# Shaping a nanobody against Loigolactobacillus thioredoxin

The target is thioredoxin from Loigolactobacillus: MAVNSKATNFFSLIQQEWVLVDFWAAWCTPCQKTTPILLACEKEIPAVHVVRVNVDEEPTIAEKCQVQGLPTLMIFHNGKPVRRVAGYQPKERVRAALADLNVF

The starting nanobody, numbered sequentially along its chain, is: QVQLVESGGALVQPGGSLRLSCAASGFTQSILYSRWYRQAPGKEREWVAGINLRDNSKKYEDSVKGRFTISRDDARNTVYLQMNSLKPEDTAVYYCAKFVLISASFIKRYWGQGTQVTVSS

Backbone model:
Amino acid sequence: MAVNSKATNFFSLIQQEWVLVDFWAAWCTPCQKTTPILLACEKEIPAVHVVRVNVDEEPTIAEKCQVQGLPTLMIFHNGKPVRRVAGYQPKERVRAALADLNVF
Amino acid sequence: QVQLVESGGALVQPGGSLRLSCAASGFTQSILYSRWYRQAPGKEREWVAGINLRDNSKKYEDSVKGRFTISRDDARNTVYLQMNSLKPEDTAVYYCAKFVLISASFIKRYWGQGTQVTVSS
């Protein structure tokens, strides 16, 4: 199950080698479709860790990451942001982005 | 052209009250969520209160619970923040944000220009 981040642990969680950060909110209808896709990627690709950030609960994290809309997927490599994907994407598009980055 | 205009900021004494307004115009797509933020000098912007416009549920930052109330007037396309029992630490520029479903796959956040609230004796 993906880890829900708080302000106190977000920056340590993104230090793992490959982290998919899911920015979401309960009122965000397209976010509901994103979560199962990211959990499937985490299950299928052992190097991947999913971190979820609720922008209502953690607005400072969302602002520091310059999140302009929802859903937003950010891919971190060893704590460094390397890719940002705005809006819902089907699983094959998420997997393609990871393959392009040589995650698997 | 879409526009969010905050108003109602003023200088007030501690213990006083203000009502902020956020009027929206030019939006043709569904506005799903409205949120108030504030930014004190030298500090990062922080959230204050939010309202889900689909189910009317509301959330408040802990330091304003019981003192601030968010509400809506759909006929005027306006969201309000009623601020009671104001303290000097409430001094900030208050910003309105709205989250708009611009496609089936993406919700975009729009900002207003901000309105200054100063609580000082």
């Amino acid at each position: 199950m993906a880890v829900n981040s708080k302000a106190t642990n977000f920056f340590s969680l993104i230090q793992q080698e490959w982290v998919l950060v899911d920015f979401w909110a309960a009122w965000c209808t397209p976010c509901q479709k994103t979560t199962p896709i990211l959990l499937a990627c985490e299950k299928e690709i052992p190097a991947v860790h999913v971190v979820r950030v609720n922008v209502d609960e953690e607005p400072t994290i969302a602002e520091k990451c310059q999140v302009q809309g929802l859903p937003t997927l950010m891919i971190f490599h060893n704590g460094k942001p390397v890719r940002r994907v705005a809006g819902y994407q089907p699983k094959e598009r998420v997997r393609a982005a990871l393959a392009d980055l040589n995650v698997f | 052209q879409v526009q969010l205009v905050e108003s109602g900021g003023a200088l007030v004494q501690p213990g006083g009250s203000l009502r902020l307004s956020c009027a929206a115009s030019g939006f043709t797509q569904s506005i799903l969520y409205s949120r108030w933020y504030r930014q004190a000098p030298g500090k990062e912007r922080e959230w204050v209160a939010g309202i889900n416009l689909r189910d009317n549920s509301k959330k408040y930052e802990d330091s304003v619970k019981g003192r601030f109330t968010i509400s809506r007037d759909d006929a005027r396309n306006t969201v309000y923040l009623q601020m009671n029992s104001l303290k000097p630490e409430d001094t900030a520029v208050y910003y309105c944000a709205k989250f708009v479903l611009i496609s089936a796959s993406f919700i975009k956040r729009y900002w207003g220009q901000g309105t200054q609230v100063t609580v000082s004796s």

Every structure and outcome here comes from computational prediction, and none has been measured in an experiment.

## The binder's loops around target Trp27 and Cys28

The first mutant changes the binder's isoleucine 107 to glycine, in CDR3, and makes for a far worse predicted binder than the starting design. Ile107 rests against target Trp27 and Cys28 while its backbone hydrogen-bonds to that of target Leu70. The mutant cannot be placed reliably on the target. Glycine removes the nonpolar side chain and loosens the backbone, either of which could hurt. The starting design remains the running best.

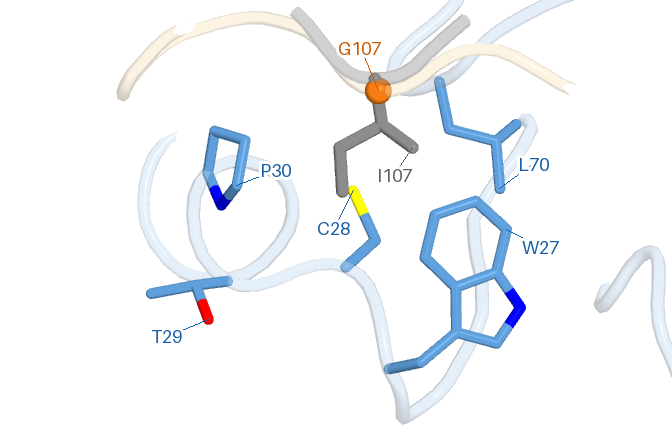
Isoleucine 107 to glycine, with the old side chain in gray, the new residue in orange, and target Trp27, Cys28, Pro30 and Leu70 in blue. Here and below, any dashes link polar atoms that lie close in one sampled model; only those that persist from model to model count as bonds in the text.

With tyrosine 33 to phenylalanine in CDR1 and arginine 54 to tyrosine in CDR2, predicted binding weakens. Tyr33 lies against target Trp27 and Asp56, and Arg54 hydrogen-bonds to target Thr29. Both swaps alter polar groups, but the mutant's pose is uncertain and their effects cannot be separated. Neither is kept.

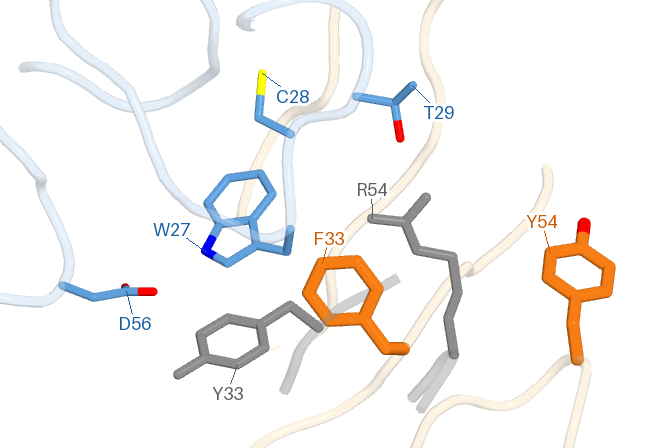
Tyrosine 33 to phenylalanine and arginine 54 to tyrosine, near target Trp27, Thr29 and Asp56.

## CDR3 along the target's Pro30, Leu70 and Tyr88

Changing phenylalanine 106 to asparagine takes computed binding far below the running best. The ring sits against target Gly69, Leu70, Ala86 and Gly87, and without it no dependable pose emerges. Glycines leave their backbone exposed to a broad, flat side chain, and a small polar amide probably covers this surface poorly.

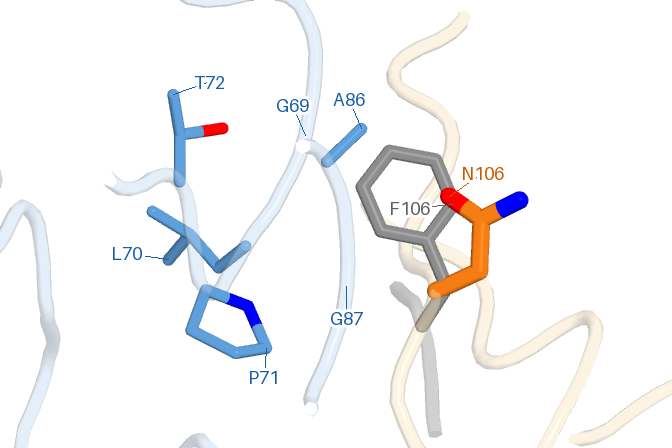
Phenylalanine 106 to asparagine, laid onto the earlier pose beside target Gly69, Leu70, Ala86 and Gly87.

For serine 105 to methionine, predicted binding moves in no clear direction. Ser105 touches target Tyr88 and shares a backbone hydrogen bond with it. Methionine preserves both interactions and also reaches target Lys33. An added contact evidently need not bring a gain, and serine stays.

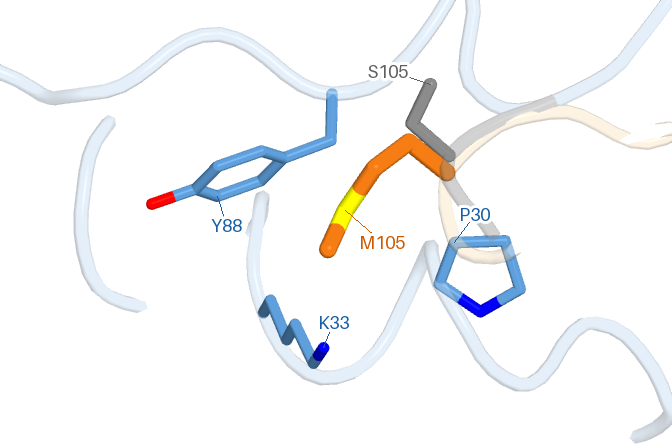
Serine 105 to methionine, with target Pro30, Lys33 and Tyr88.

The predicted change in binding for phenylalanine 106 to lysine is a large decrease. The ring's contacts with target Gly69, Leu70, Ala86 and Gly87 again give way to an uncertain pose. Lysine is long, but also flexible and charged. Together with the asparagine result, this suggests that the patch prefers a nonpolar face, and Phe106 is retained.

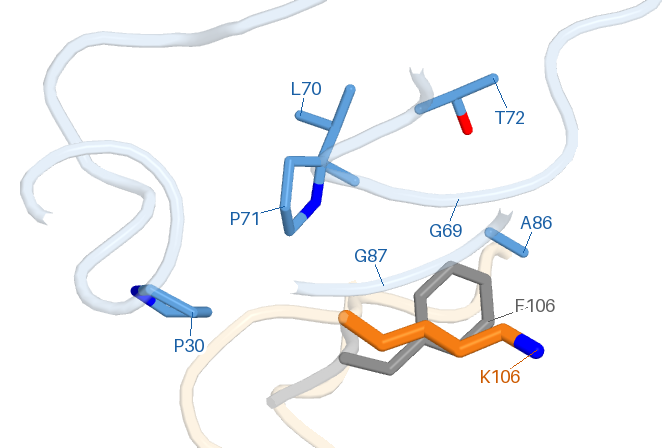
Phenylalanine 106 to lysine, overlaid on the earlier pose with target Gly69, Leu70, Ala86 and Gly87.

The expectation is that serine 105 to isoleucine weakens binding. Serine's backbone pairs with target Tyr88, whereas this mutant has no trustworthy placement and is dropped. Since methionine fits, size alone is an unlikely cause. Isoleucine branches right beside the backbone, which may be awkward here.

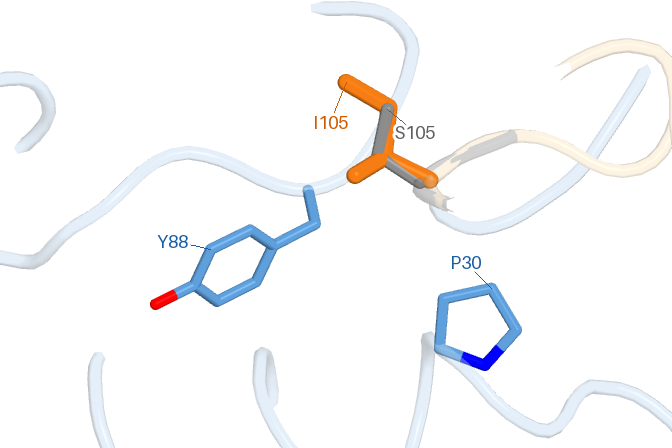
Serine 105 to isoleucine, beside target Pro30 and Tyr88.

Against the target, alanine 104 to valine makes for a worse binder in the prediction. Ala104 only grazes target Pro30, and the valine mutant settles into no reliable pose. So faint a contact does not explain the loss. The starting design is still the running best.

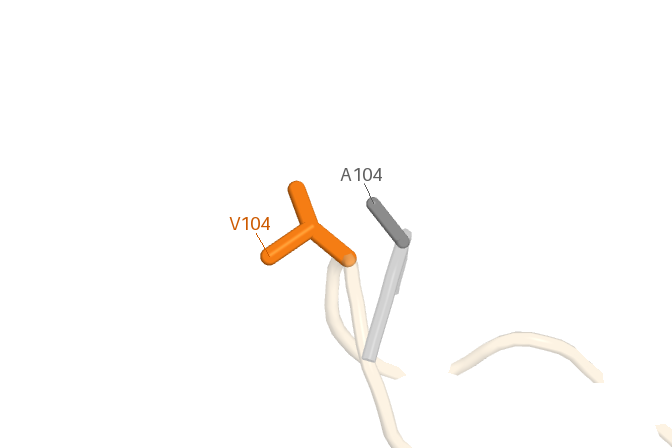
Alanine 104 to valine, with no target residue near enough to draw.

With isoleucine 107 to valine, modelled binding improves greatly, and this mutant becomes the running best. Valine keeps the backbone bond to target Leu70 and the contact with target Cys28, but leans on the target's Pro30 in place of its Trp27. The swap trims a single carbon. Given that glycine fares so badly, the site seems to want a side chain that is nonpolar yet compact.

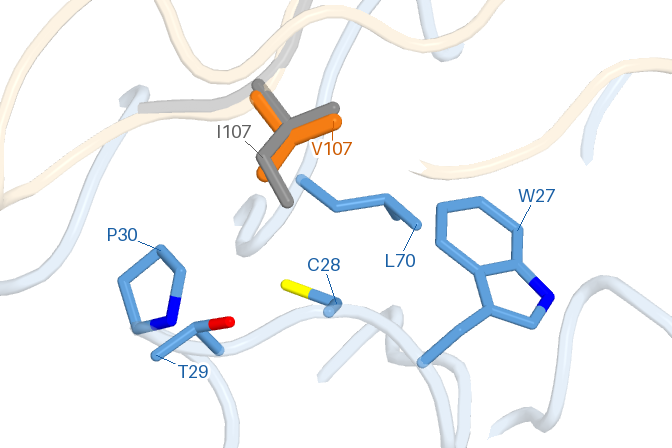
Isoleucine 107 to valine, among target Trp27, Cys28, Pro30 and Leu70.

Combining alanine 104 to aspartate with valine 107 to methionine sends predicted binding far below the running best. Position 104 still only brushes target Pro30 and Lys33. Met107 keeps the backbone bond but trades target Pro30 for Trp27, resembling the earlier isoleucine. Elsewhere the binder gains contacts with target Trp27 and Asp56, while its Trp47 leaves target Pro59 and its Arg109 loses a salt bridge to target Glu63. Excess length at 107 is a plausible cause, though the aspartate may share the blame. Both swaps are discarded.

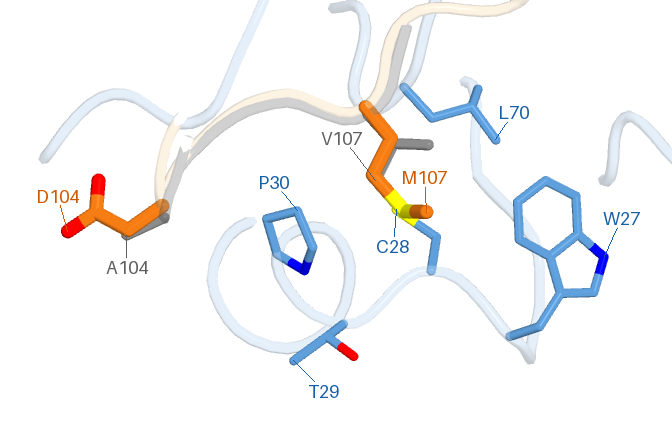
Valine 107 to methionine and alanine 104 to aspartate, with target Trp27, Cys28, Pro30 and Leu70.

## CDR3 beside target Gln68 and Tyr88

For serine 105 to tyrosine together with arginine 109 to leucine, the direction of predicted binding is upward. In the running best, Ser105 holds target Tyr88 only through the backbone, and tyrosine adds packing against it. Leu109 gives up arginine's salt bridge to target Glu63 and hydrogen bond to the target's Val67 backbone, but keeps the backbone bond to target Gln68 and now lies against that residue.

Meanwhile, the binder's framework Arg45 takes over pairing with target Glu63, and its Phe99 reaches target Leu70. A lost salt bridge can thus be replaced from elsewhere on the binder. Neither swap can be credited alone, and both join the running best.

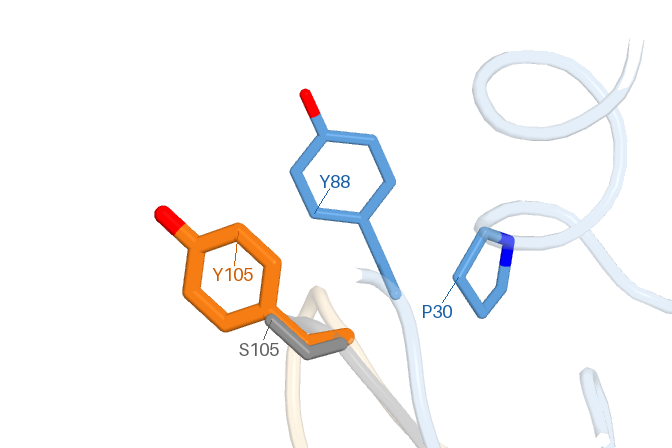
Serine 105 to tyrosine, next to target Pro30 and Tyr88.

The computed effect of phenylalanine 99 to isoleucine plus tyrosine 105 to alanine, both in CDR3, is a decrease in binding. Ile99 still meets target Trp27 but no longer reaches target Leu70, while Ala105 retains the backbone bond and packing with target Tyr88. CDR1 loses contacts with target Trp27, Val55 and Asp56, although framework Tyr37 and Glu44 gain others. The shorter reach at 99 may matter, but the pair does not isolate it. Neither swap is carried forward.

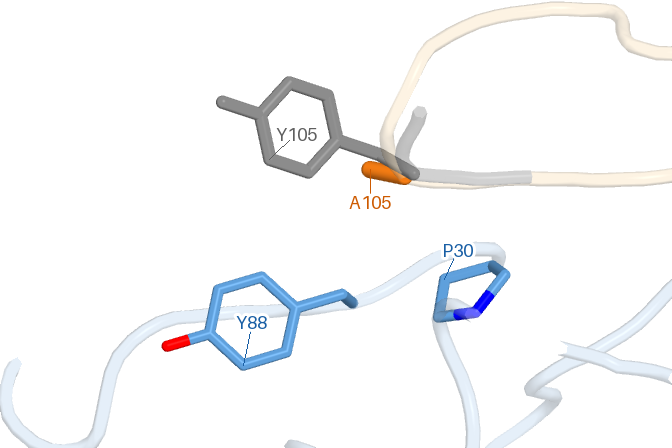
Tyrosine 105 to alanine, with target Pro30 and Tyr88.

Leucine 109 to isoleucine is expected to weaken binding sharply. Locally little seems amiss, since isoleucine keeps the backbone bond and packing with target Gln68 and even adds target Gly69. However, the binder's Arg45 loses its salt bridge to target Glu63, and its Phe99 parts from target Leu70. Moving the branch closer to the backbone may disturb how neighbouring residues sit, so leucine stays.

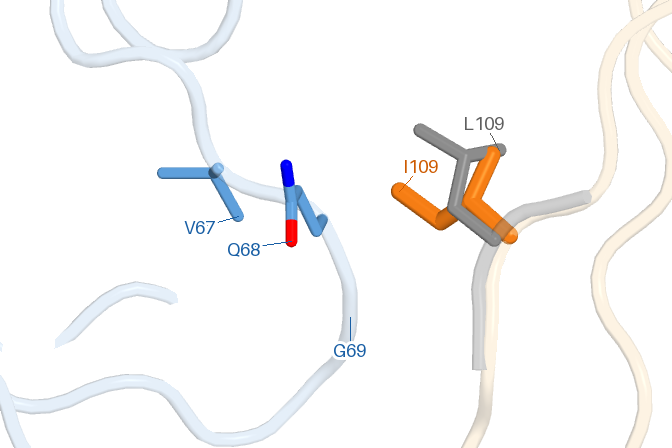
Leucine 109 to isoleucine, alongside target Val67, Gln68 and Gly69.

With tyrosine 105 to aspartate, predicted binding holds about steady. Aspartate maintains the backbone bond and packing with target Tyr88 and adds a salt bridge to target Lys33. The cost of drawing charged groups away from water may cancel their attraction. The running best keeps Tyr105.

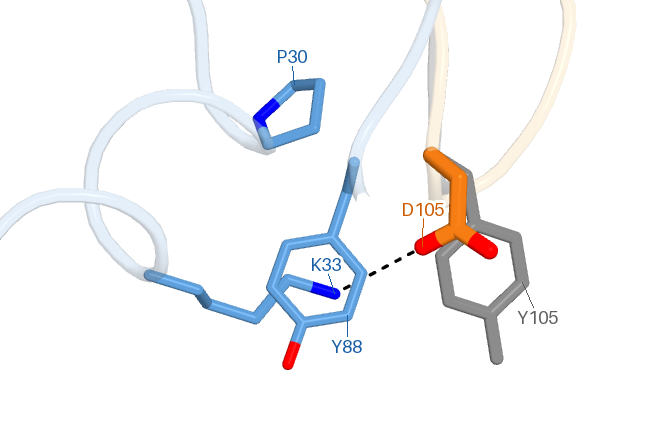
Tyrosine 105 to aspartate, near target Pro30, Lys33 and Tyr88.

## CDR1 and CDR2 facing target Trp27 and Asp56

Changing tyrosine 33 to serine lifts predicted binding far above the running best, and the swap is adopted. Serine still touches target Trp27 but gives up tyrosine's contact with target Asp56. Nearby, the binder's Arg35 now nestles against target Val55, and its Asn52 against target Trp27. Removing a bulky ring probably lets these neighbours settle closer, which shows why a swap should be judged beyond its own contacts.

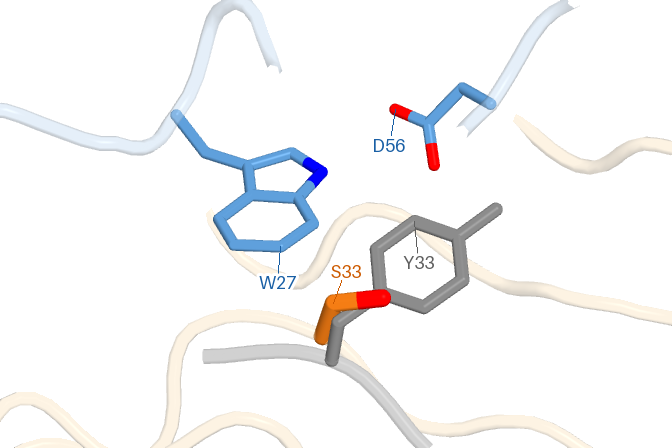
Tyrosine 33 to serine, facing target Trp27 and Asp56.

For leucine 32 to phenylalanine with arginine 35 to histidine, both in CDR1, modelled binding heads steeply downward. Either residue at 32 contacts target Trp27. Arg35, however, forms a salt bridge with target Asp56, lies against target Val55 and hydrogen-bonds to its backbone, whereas the shorter, mostly neutral histidine makes no lasting contact. Target Trp27 also loses the binder's Asn52 and gains its Val107. Losing arginine is the likelier cause, though it is not tested alone, and both swaps are dropped.

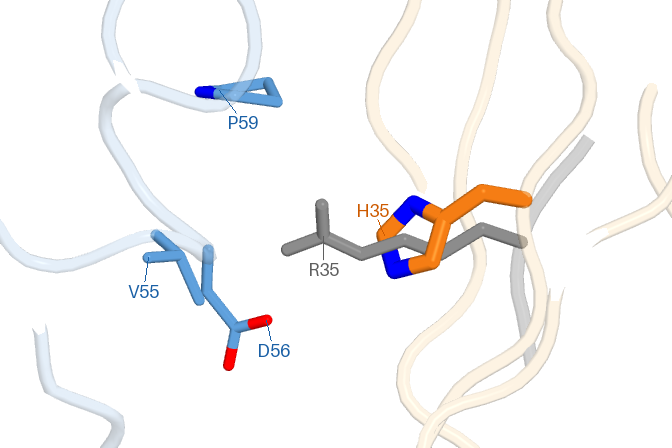
Arginine 35 to histidine, with target Val55, Asp56 and Pro59.

The predicted result of asparagine 52 to phenylalanine, in CDR2, is a decrease in binding. Both side chains touch target Trp27, but in the mutant the binder's Arg35 no longer rests against target Val55. That same contact appears when position 33 shrinks, so a ring at 52 may bring back similar crowding. Asn52 remains.

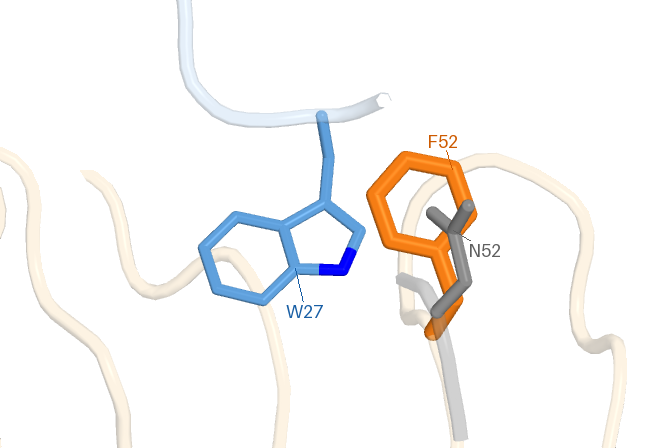
Asparagine 52 to phenylalanine, beside target Trp27.

## Across the loops, from target Trp27 to Tyr88

The prediction is that serine 33 to arginine with phenylalanine 99 to valine greatly weakens binding. Both positions still touch target Trp27, but Val99 lacks the ring's contacts with target Gly69 and Leu70, and the binder shifts on the target. Its Leu32 leaves target Trp27 and its Arg35 lets go of target Val55, while new contacts form through its Tyr37, Glu44 and Leu109. Added bulk at 33 and lost reach at 99 both fit the earlier mutants, and either could be responsible. The running best is unchanged.

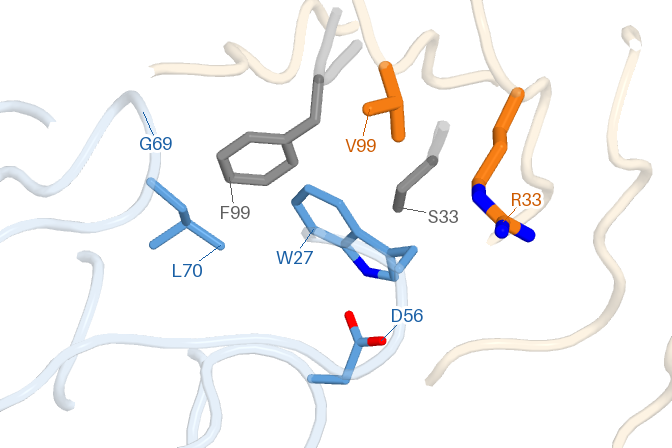
Phenylalanine 99 to valine and serine 33 to arginine, with target Trp27, Asp56, Gly69 and Leu70.

Against the target, arginine 54 to valine with tyrosine 105 to methionine makes for an essentially unchanged predicted binder. Arg54 lies against target Trp27, which valine scarcely reaches. Met105 preserves the backbone bond and packing with target Tyr88. Both positions appear tolerant of these swaps, unless opposing effects cancel, and neither swap is taken up.

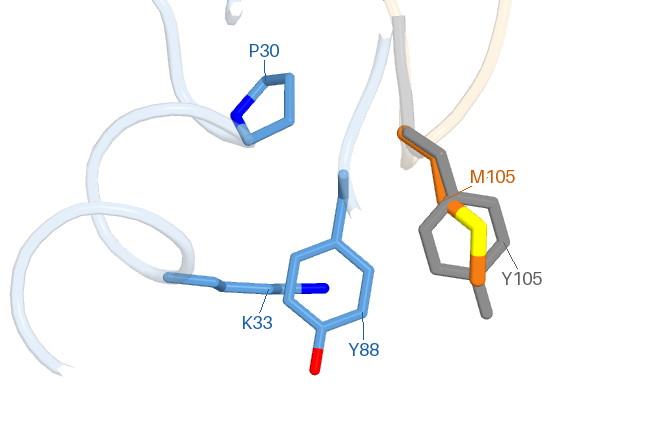
Tyrosine 105 to methionine, with target Pro30, Lys33 and Tyr88.

## The whole interface

The best design overall carries tyrosine 33 to serine, serine 105 to tyrosine, isoleucine 107 to valine and arginine 109 to leucine. It is predicted to bind far better than the start, and its interface is modelled with confidence.

Its sequence is: QVQLVESGGALVQPGGSLRLSCAASGFTQSILSSRWYRQAPGKEREWVAGINLRDNSKKYEDSVKGRFTISRDDARNTVYLQMNSLKPEDTAVYYCAKFVLISAYFVKLYWGQGTQVTVSS

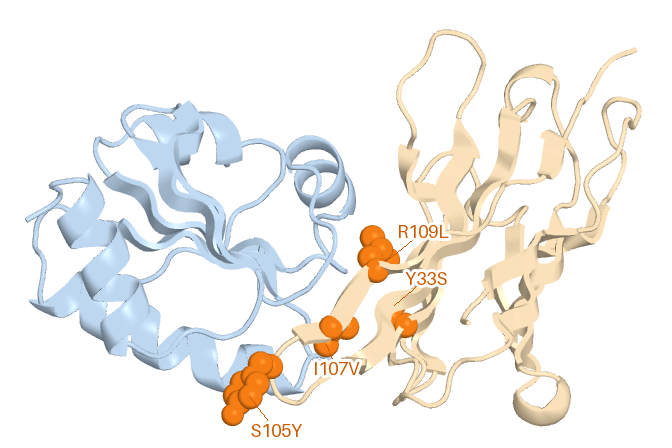
The final complex, with the target in pale blue, the binder in pale orange and the side chains that differ from the start as orange spheres.

The predictions favor a CDR3 whose backbone hydrogen-bonds to target Tyr88, Leu70 and Gln68 through binder positions 105, 107 and 109. Along this stretch they prefer phenylalanine at 106, a compact valine at 107, and leucine over isoleucine at 109. Position 105 accepts varied chemistry, probably because its main interaction uses the backbone.

Around target Trp27, they favor modest side chains on the binder, serine at 33 and asparagine at 52, which seem to leave Arg35 room to engage target Val55 and Asp56. The binder's Arg35 and Phe99 look worth keeping, although the evidence for each comes from paired swaps. Its Arg45 and Lys59 supply modelled salt bridges to target Glu63 and Glu57, but neither is tested directly.

The predictions argue against polar or charged replacements at binder position 106, glycine or anything longer than valine at 107, bulk at 33 or 52, and branching next to the backbone at 104, 105 or 109.